# Designing an antibody Fv against a Ramlibacter DUF3135 domain-containing protein

Target sequence: MDRMHPDVRARYRVLQQEADFALWRAREGNHEMRSRLQAALRNEGPAPADPELQELRRLEADAEAKYRELRDFLRAEFERVPVA

Starting Fv (each chain numbered sequentially; H: marks heavy-chain and L: light-chain residues, and target residues have no prefix): VH: QVQLTESGPGLVAPSQSLSITCTVSGFSLTDYAVHWVRQPPGKGLEWLVVIEGGGSTIYNSALKSRLSISKDNSKSQVFLKMNSLQTDDTAMYYCARGALVNYWGQGTTLTVSS VL: DIELTQSPATLSVTPGDSVSLSCRASQSIGINLHWYQQKSHESPRLLIKYAGTLESGIPSRFSGSGSGTDFTLSINSVETEDFGMYFCQQTYDSPFTFGGGTKLEIK

Predicted complex (target, then binder):
Amino acid sequence: MDRMHPDVRARYRVLQQEADFALWRAREGNHEMRSRLQAALRNEGPAPADPELQELRRLEADAEAKYRELRDFLRAEFERVPVA
Amino acid sequence: QVQLTESGPGLVAPSQSLSITCTVSGFSLTDYAVHWVRQPPGKGLEWLVVIEGGGSTIYNSALKSRLSISKDNSKSQVFLKMNSLQTDDTAMYYCARGALVNYWGQGTTLTVSS
Amino acid sequence: DIELTQSPATLSVTPGDSVSLSCRASQSIGINLHWYQQKSHESPRLLIKYAGTLESGIPSRFSGSGSGTDFTLSINSVETEDFGMYFCQQTYDSPFTFGGGTKLEIK
Repeated sequence: MDRMHPDVRARYRVLQQEADFALWRAREGNHEMRSRLQAALRNEGPAPADPELQELRRLEADAEAKYRELRDFLRAEFERVPVA
Repeated sequence: QVQLTESGPGLVAPSQSLSITCTVSGFSLTDYAVHWVRQPPGKGLEWLVVIEGGGSTIYNSALKSRLSISKDNSKSQVFLKMNSLQTDDTAMYYCARGALVNYWGQGTTLTVSS
Repeated sequence: DIELTQSPATLSVTPGDSVSLSCRASQSIGINLHWYQQKSHESPRLLIKYAGTLESGIPSRFSGSGSGTDFTLSINSVETEDFGMYFCQQTYDSPFTFGGGTKLEIK
């Protein structure tokens, strides 16, 4: 990490920000859907519709994909060996 | 009770920097994201940036080179900085707790004029 | 960036009329479309989230529909308090852009 080129470090931070933000979105969506389901069980609003549940799955998949991208970036950077 | 309040300099000369503060109450900045949105006089809304509870940030790419967001969770404050101000940066600046919840500050006006 | 095109720019109506406001996205955004009302000298107020879910405390005369690229905000029997600006916003991908707005005004 400390031996990373500044451009590579900047790229890493962008990927990290995107992954962390995607995870936050998925967690917020999950919380929203659970809250609405509980309200529906109390007859205080409609249950989440199928398109809304599908959107939550998309957010979860996006977060997974972004962390996979971050991991792959780090792996490629650590496997790079200068030719001497 | 959830509240967000913006405060800023009001009037700034071109080429200078903006620094505005969003002070929040009724919720923790570690639990909720805060967005900045601006609105030029008589015009529509422009999304600027978000900082989420864990501190990650996403910027409007058109403004990214001039924008910076940070926060102090213990003071319940979010800070927006914008460099190289021009007259078309004149706008009302709002902080808001996400598009999914109905909590917007009342806004603070920035005028960029010589 | 995802562009949102709102139409018409202005709607002139009489209280009691029913109206529909359009928001069209430049690409599919699923249901990630939200509607706001903004009255003169006020902050925006969330009306509809996720295309069709009414925000708590919003009158039932407001409704939203659509998915993908074409979205509609409907107001059944406009009341005098409903005049003002209406904006759509997408949260599918950053930047989380807004439409240009539709002004609802008295005829």

All structures and effects on binding here are computed predictions, not measurements.

## Round 1: H:A99N

H:A99N ranks better than the starting design and is kept. In CDR-H3, the alanine has no steady contact with the target, whereas the asparagine packs against E28. A longer, polar side chain probably suits this charged stretch of helix.

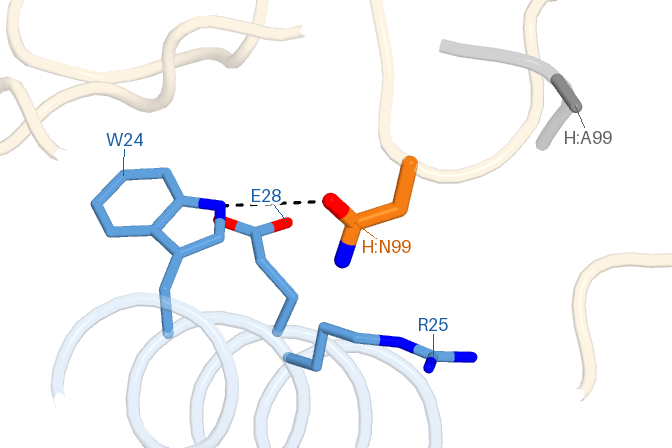
H:A99N near target W24, R25 and E28, with the old side chain in gray (overlaid on the new pose), the new one in orange and target residues in blue. In every panel, a dashed line is a polar contact in that particular model; some don't hold up in repeat predictions, and the text doesn't count them.

## Round 2: L:F96L

L:F96L scores far below the best design so far. The CDR-L3 phenylalanine rests against F21 and R25, and with leucine the model finds no reliable binding mode. The broad aromatic ring seems to supply packing that leucine cannot.

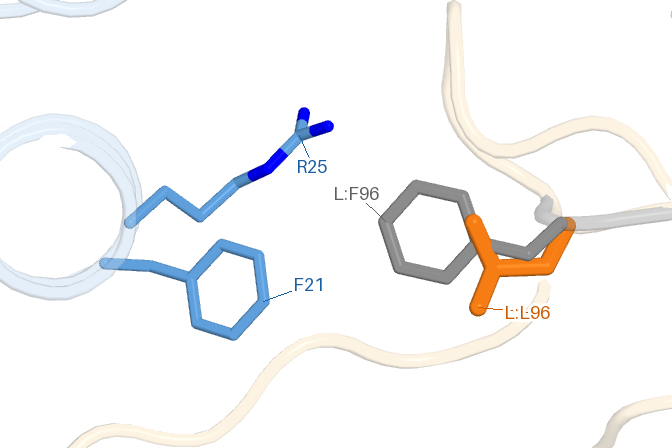
L:F96L overlaid on the earlier pose, with target F21 and R25.

## Round 3: H:A33E

H:A33E is predicted to be very damaging. This CDR-H1 alanine only grazes W24, yet glutamate leaves the complex without a dependable pose. There may be no room for a long, charged side chain beside the tryptophan.

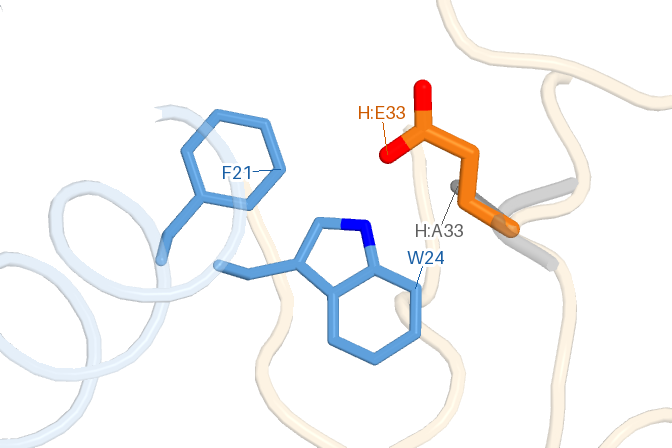
H:A33E overlaid on the earlier pose, with target F21 and W24.

## Round 4: H:G53L

H:G53L comes out far behind in the prediction. The CDR-H2 glycine brushes W24, and the leucine variant cannot be placed with confidence. A side chain here could crowd the target or distort the loop.

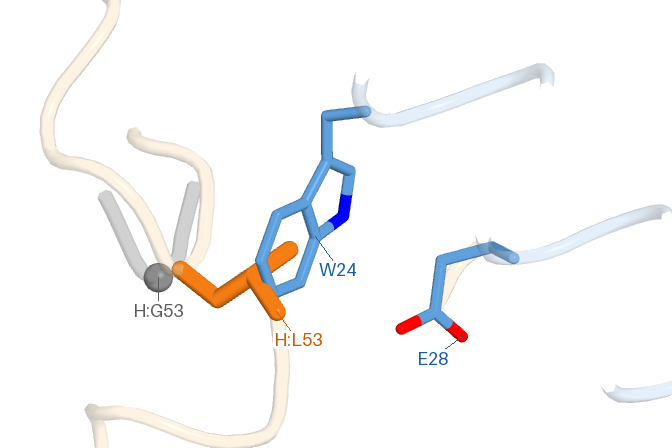
H:G53L overlaid on the earlier pose, with target W24 and E28.

## Round 5: H:A33D

H:A33D ranks far worse. Like glutamate, aspartate replaces a light touch on W24 with an uncertain pose. Shortening the acid does not help, which suggests that negative charge, or any bulk beyond alanine, fits poorly.

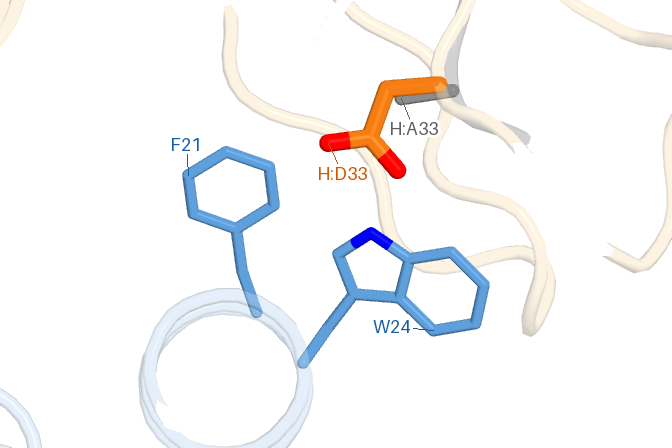
H:A33D overlaid on the earlier pose, with target F21 and W24.

## Round 6: H:G53R

H:G53R is predicted to bind much worse. Arginine could in principle pair with nearby E28, but no convincing complex forms. As with leucine, the glycine's spot beside W24 appears unable to take a large side chain.

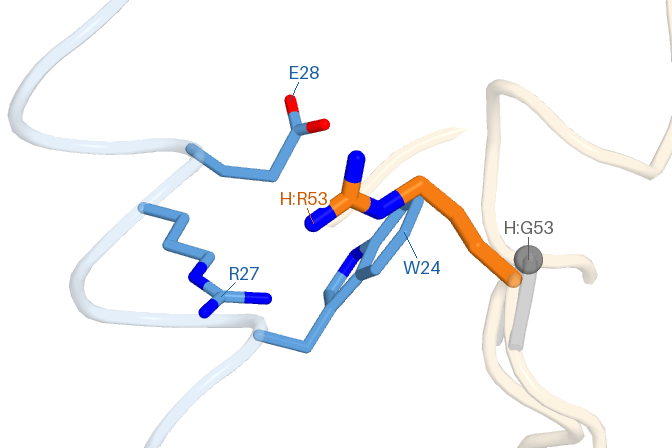
H:G53R overlaid on the earlier pose, with target W24, R27 and E28.

## Round 7: L:T91I

L:T91I scores below the best design so far. Both residues hydrogen-bond to R25 through the CDR-L3 backbone, so the contacts do not explain the drop.

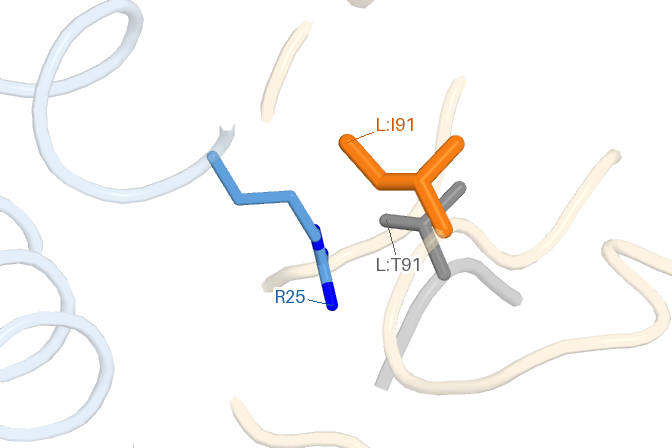
L:T91I with target R25.

## Round 8: H:G53S

H:G53S falls far behind in the prediction. Even small serine leaves the pose unresolved. With leucine and arginine faring similarly, the position next to W24 probably needs glycine itself, for close approach or for its backbone freedom.

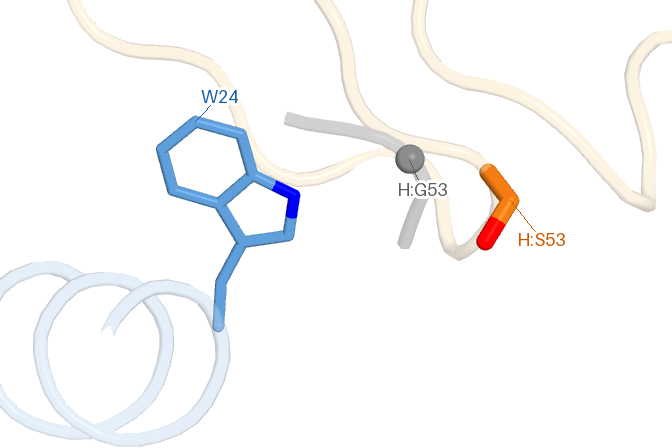
H:G53S with target W24.

## Round 9: H:G54A and H:T57L

Together, H:G54A and H:T57L rank worse. In CDR-H2, the alanine loses the glycine's faint contact with W24, while the leucine skims Q17 just as the threonine does. Neither adds packing, and their effects cannot be separated.

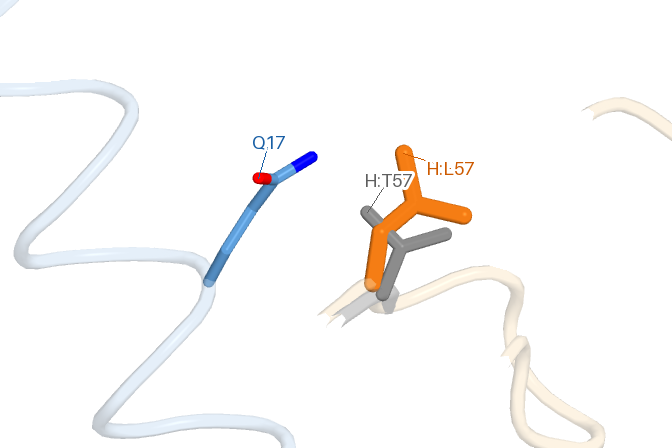
H:T57L with target Q17.

## Round 10: H:S56R

H:S56R is predicted to be strongly damaging. The CDR-H2 serine packs against Q17 and D20 and hydrogen-bonds to the backbone of F21. With arginine, no trustworthy pose emerges despite the acidic neighbour, perhaps because its long, charged side chain cannot lie so close to the helix.

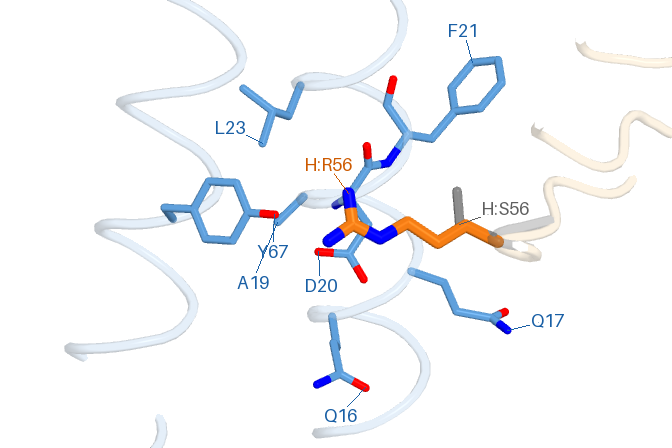
H:S56R overlaid on the earlier pose, with target residues including Q17, D20 and F21.

## Round 11: L:N32F

L:N32F scores far below the best design so far. The CDR-L1 asparagine packs against E55 and hydrogen-bonds to it, while the phenylalanine variant has no settled pose. The ring cannot make that bond and may be too bulky for the site.

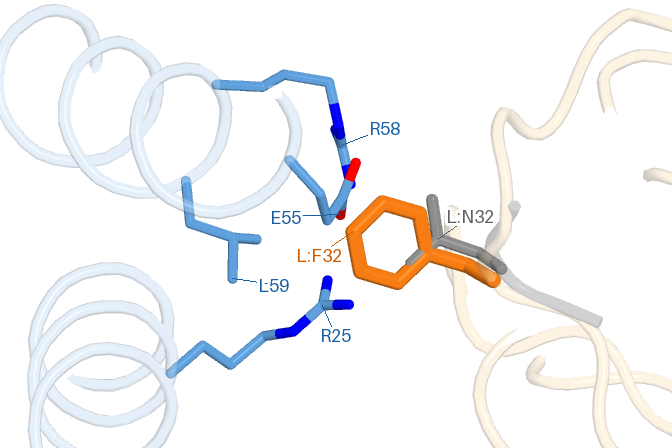
L:N32F overlaid on the earlier pose, with target R25, E55, R58 and L59.

## Round 12: H:V50K and L:I31M

H:V50K with L:I31M ranks far worse. H:V50 in CDR-H2 packs against F21, and L:I31 in CDR-L1 against P51 and E52; the double variant docks unreliably. Burying a lysine against F21 is a plausible cause, but neither substitution is tested alone.

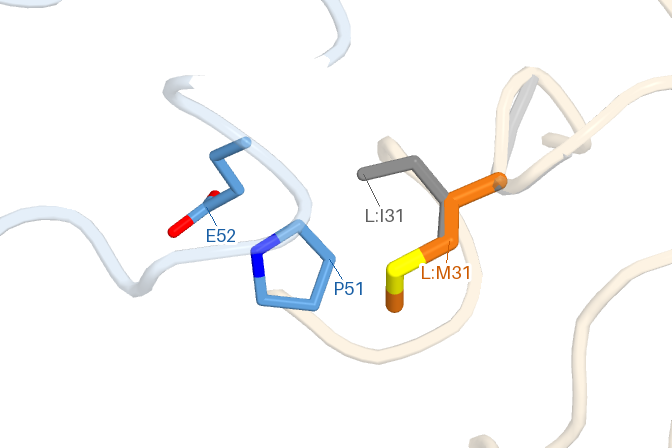
L:I31M overlaid on the earlier pose, with target P51 and E52.

## Round 13: H:Y32R

H:Y32R is predicted to be tolerated, ranking about level, and is not kept. The CDR-H1 tyrosine has only a glancing contact with W24, while arginine forms a salt bridge with E28. The cost of taking both charges out of water may cancel the gain.

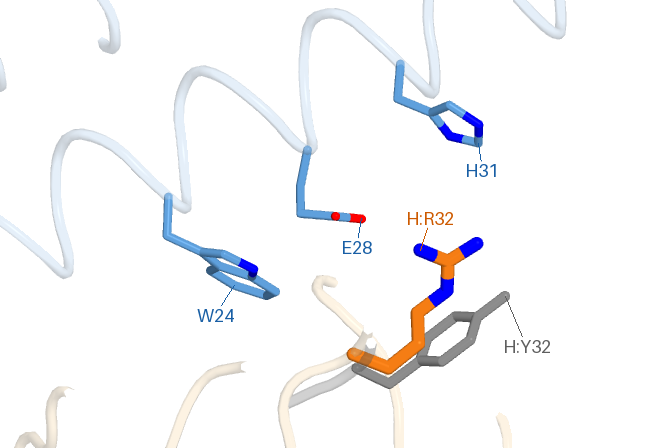
H:Y32R with target W24, E28 and H31.

## Round 14: H:S56I

H:S56I scores far above the best design so far and is carried forward. Isoleucine gives up the serine's contact with Q17 and its hydrogen bond, and packs against D20 and F21. Compact and hydrophobic, it likely suits the F21 ring better than serine or arginine does.

The pose also shifts, which may contribute. H:D31 now packs against target H31, and H:Y32 against E28 and H31, while H:I58 leaves E18 and L:I31 leaves E52.

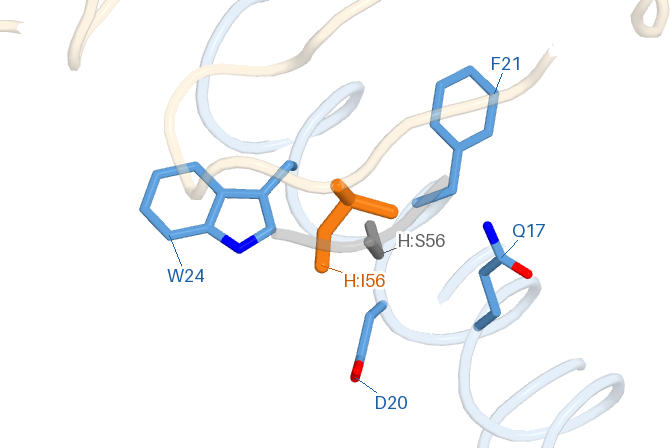
H:S56I with target Q17, D20, F21 and W24.

## Round 15: H:E52A and L:N32P

H:E52A with L:N32P comes out ahead in the prediction, and both are kept. The CDR-H2 glutamate packs against F21, W24 and R25 but lies close to the like-charged E28. Alanine retains the aromatic contacts and presumably relieves that repulsion.

Proline trades the asparagine's hydrogen bond to E55 for packing against it, and L:I31 gains contact with Q54. That bond thus seems dispensable, making bulk the likelier problem for phenylalanine in round 11. Neither substitution can be credited alone.

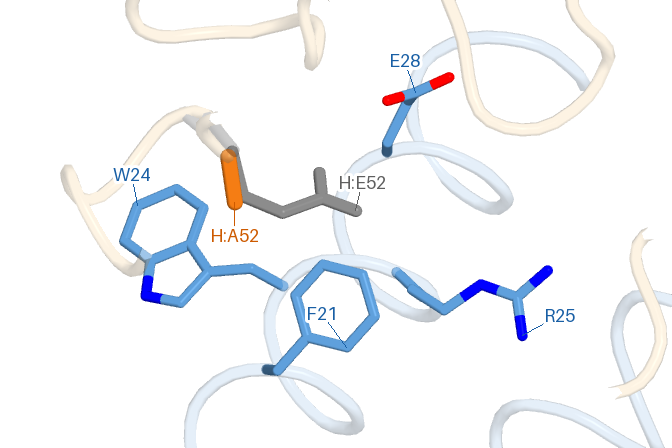
H:E52A with target F21, W24, R25 and E28.

## Round 16: L:K49A

L:K49A is predicted to bind far worse. This framework lysine forms a salt bridge with target E52, though it also sits near the positive R36. The alanine variant adopts a different pose, in which the new residue just reaches Y12. The salt bridge probably helps fix the orientation, outweighing the repulsion.

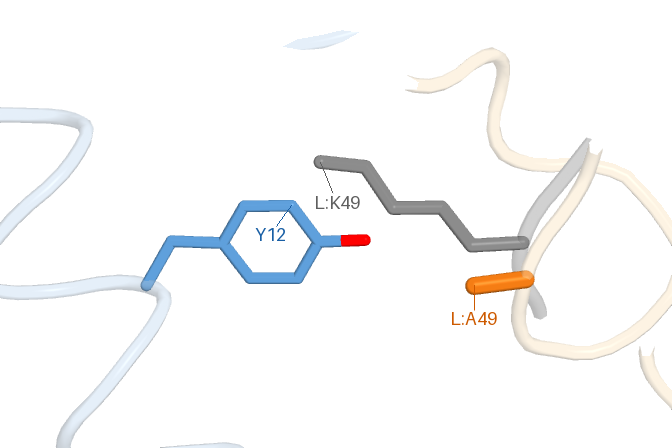
L:K49A with target Y12, the old binder overlaid on the new pose.

## Round 17: L:T53F

L:T53F ranks far worse. The CDR-L2 threonine lightly touches A49 and P51, whereas phenylalanine packs against L74, R75 and E79 in a different pose. The large ring may fit badly at the original site or favor another patch of the target.

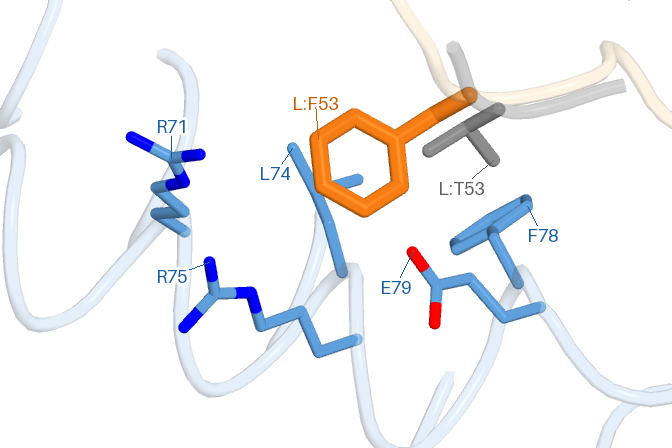
L:T53F with target residues including L74, R75 and E79, the old binder overlaid on the new pose.

## Final design

The best design overall comes from round 15 and carries H:E52A, H:S56I, H:A99N and L:N32P. It ranks far better than the start, with a confidently predicted interface.

Final sequence: VH: QVQLTESGPGLVAPSQSLSITCTVSGFSLTDYAVHWVRQPPGKGLEWLVVIAGGGITIYNSALKSRLSISKDNSKSQVFLKMNSLQTDDTAMYYCARGNLVNYWGQGTTLTVSS VL: DIELTQSPATLSVTPGDSVSLSCRASQSIGIPLHWYQQKSHESPRLLIKYAGTLESGIPSRFSGSGSGTDFTLSINSVETEDFGMYFCQQTYDSPFTFGGGTKLEIK

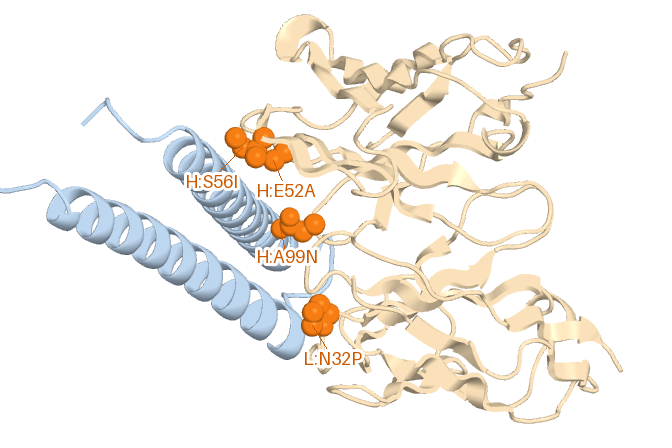
The final complex, with the target in pale blue, the binder in pale orange and the substituted side chains as orange spheres.

## What the target wants

The predictions favor a nonpolar surface around target F21, supplied by H:V50, H:A52, H:I56, H:I58 and the aromatic L:F96. Beside W24 they favor very small residues: alanine at H:33 and glycine at H:53.

Polar contacts surround this core. H:N99 packs against R25 and E28 and hydrogen-bonds to both, H:Y32 covers E28, H31 and E32, and H:R97 forms a salt bridge with E32. The backbones of H:T57, H:A33, L:T91 and L:Y92 bond to Q17, E28, R25 and R58, respectively. Along target P51 to E55, the favored light chain has a positive L:K49 for E52, with packing from L:I31, L:Y50 and a compact L:P32.

The predictions argue against acids at H:33, side chains at H:53, arginine at H:56, bulky rings at L:32 or L:53, isoleucine at L:91, and losing the L:F96 ring or the L:K49 charge.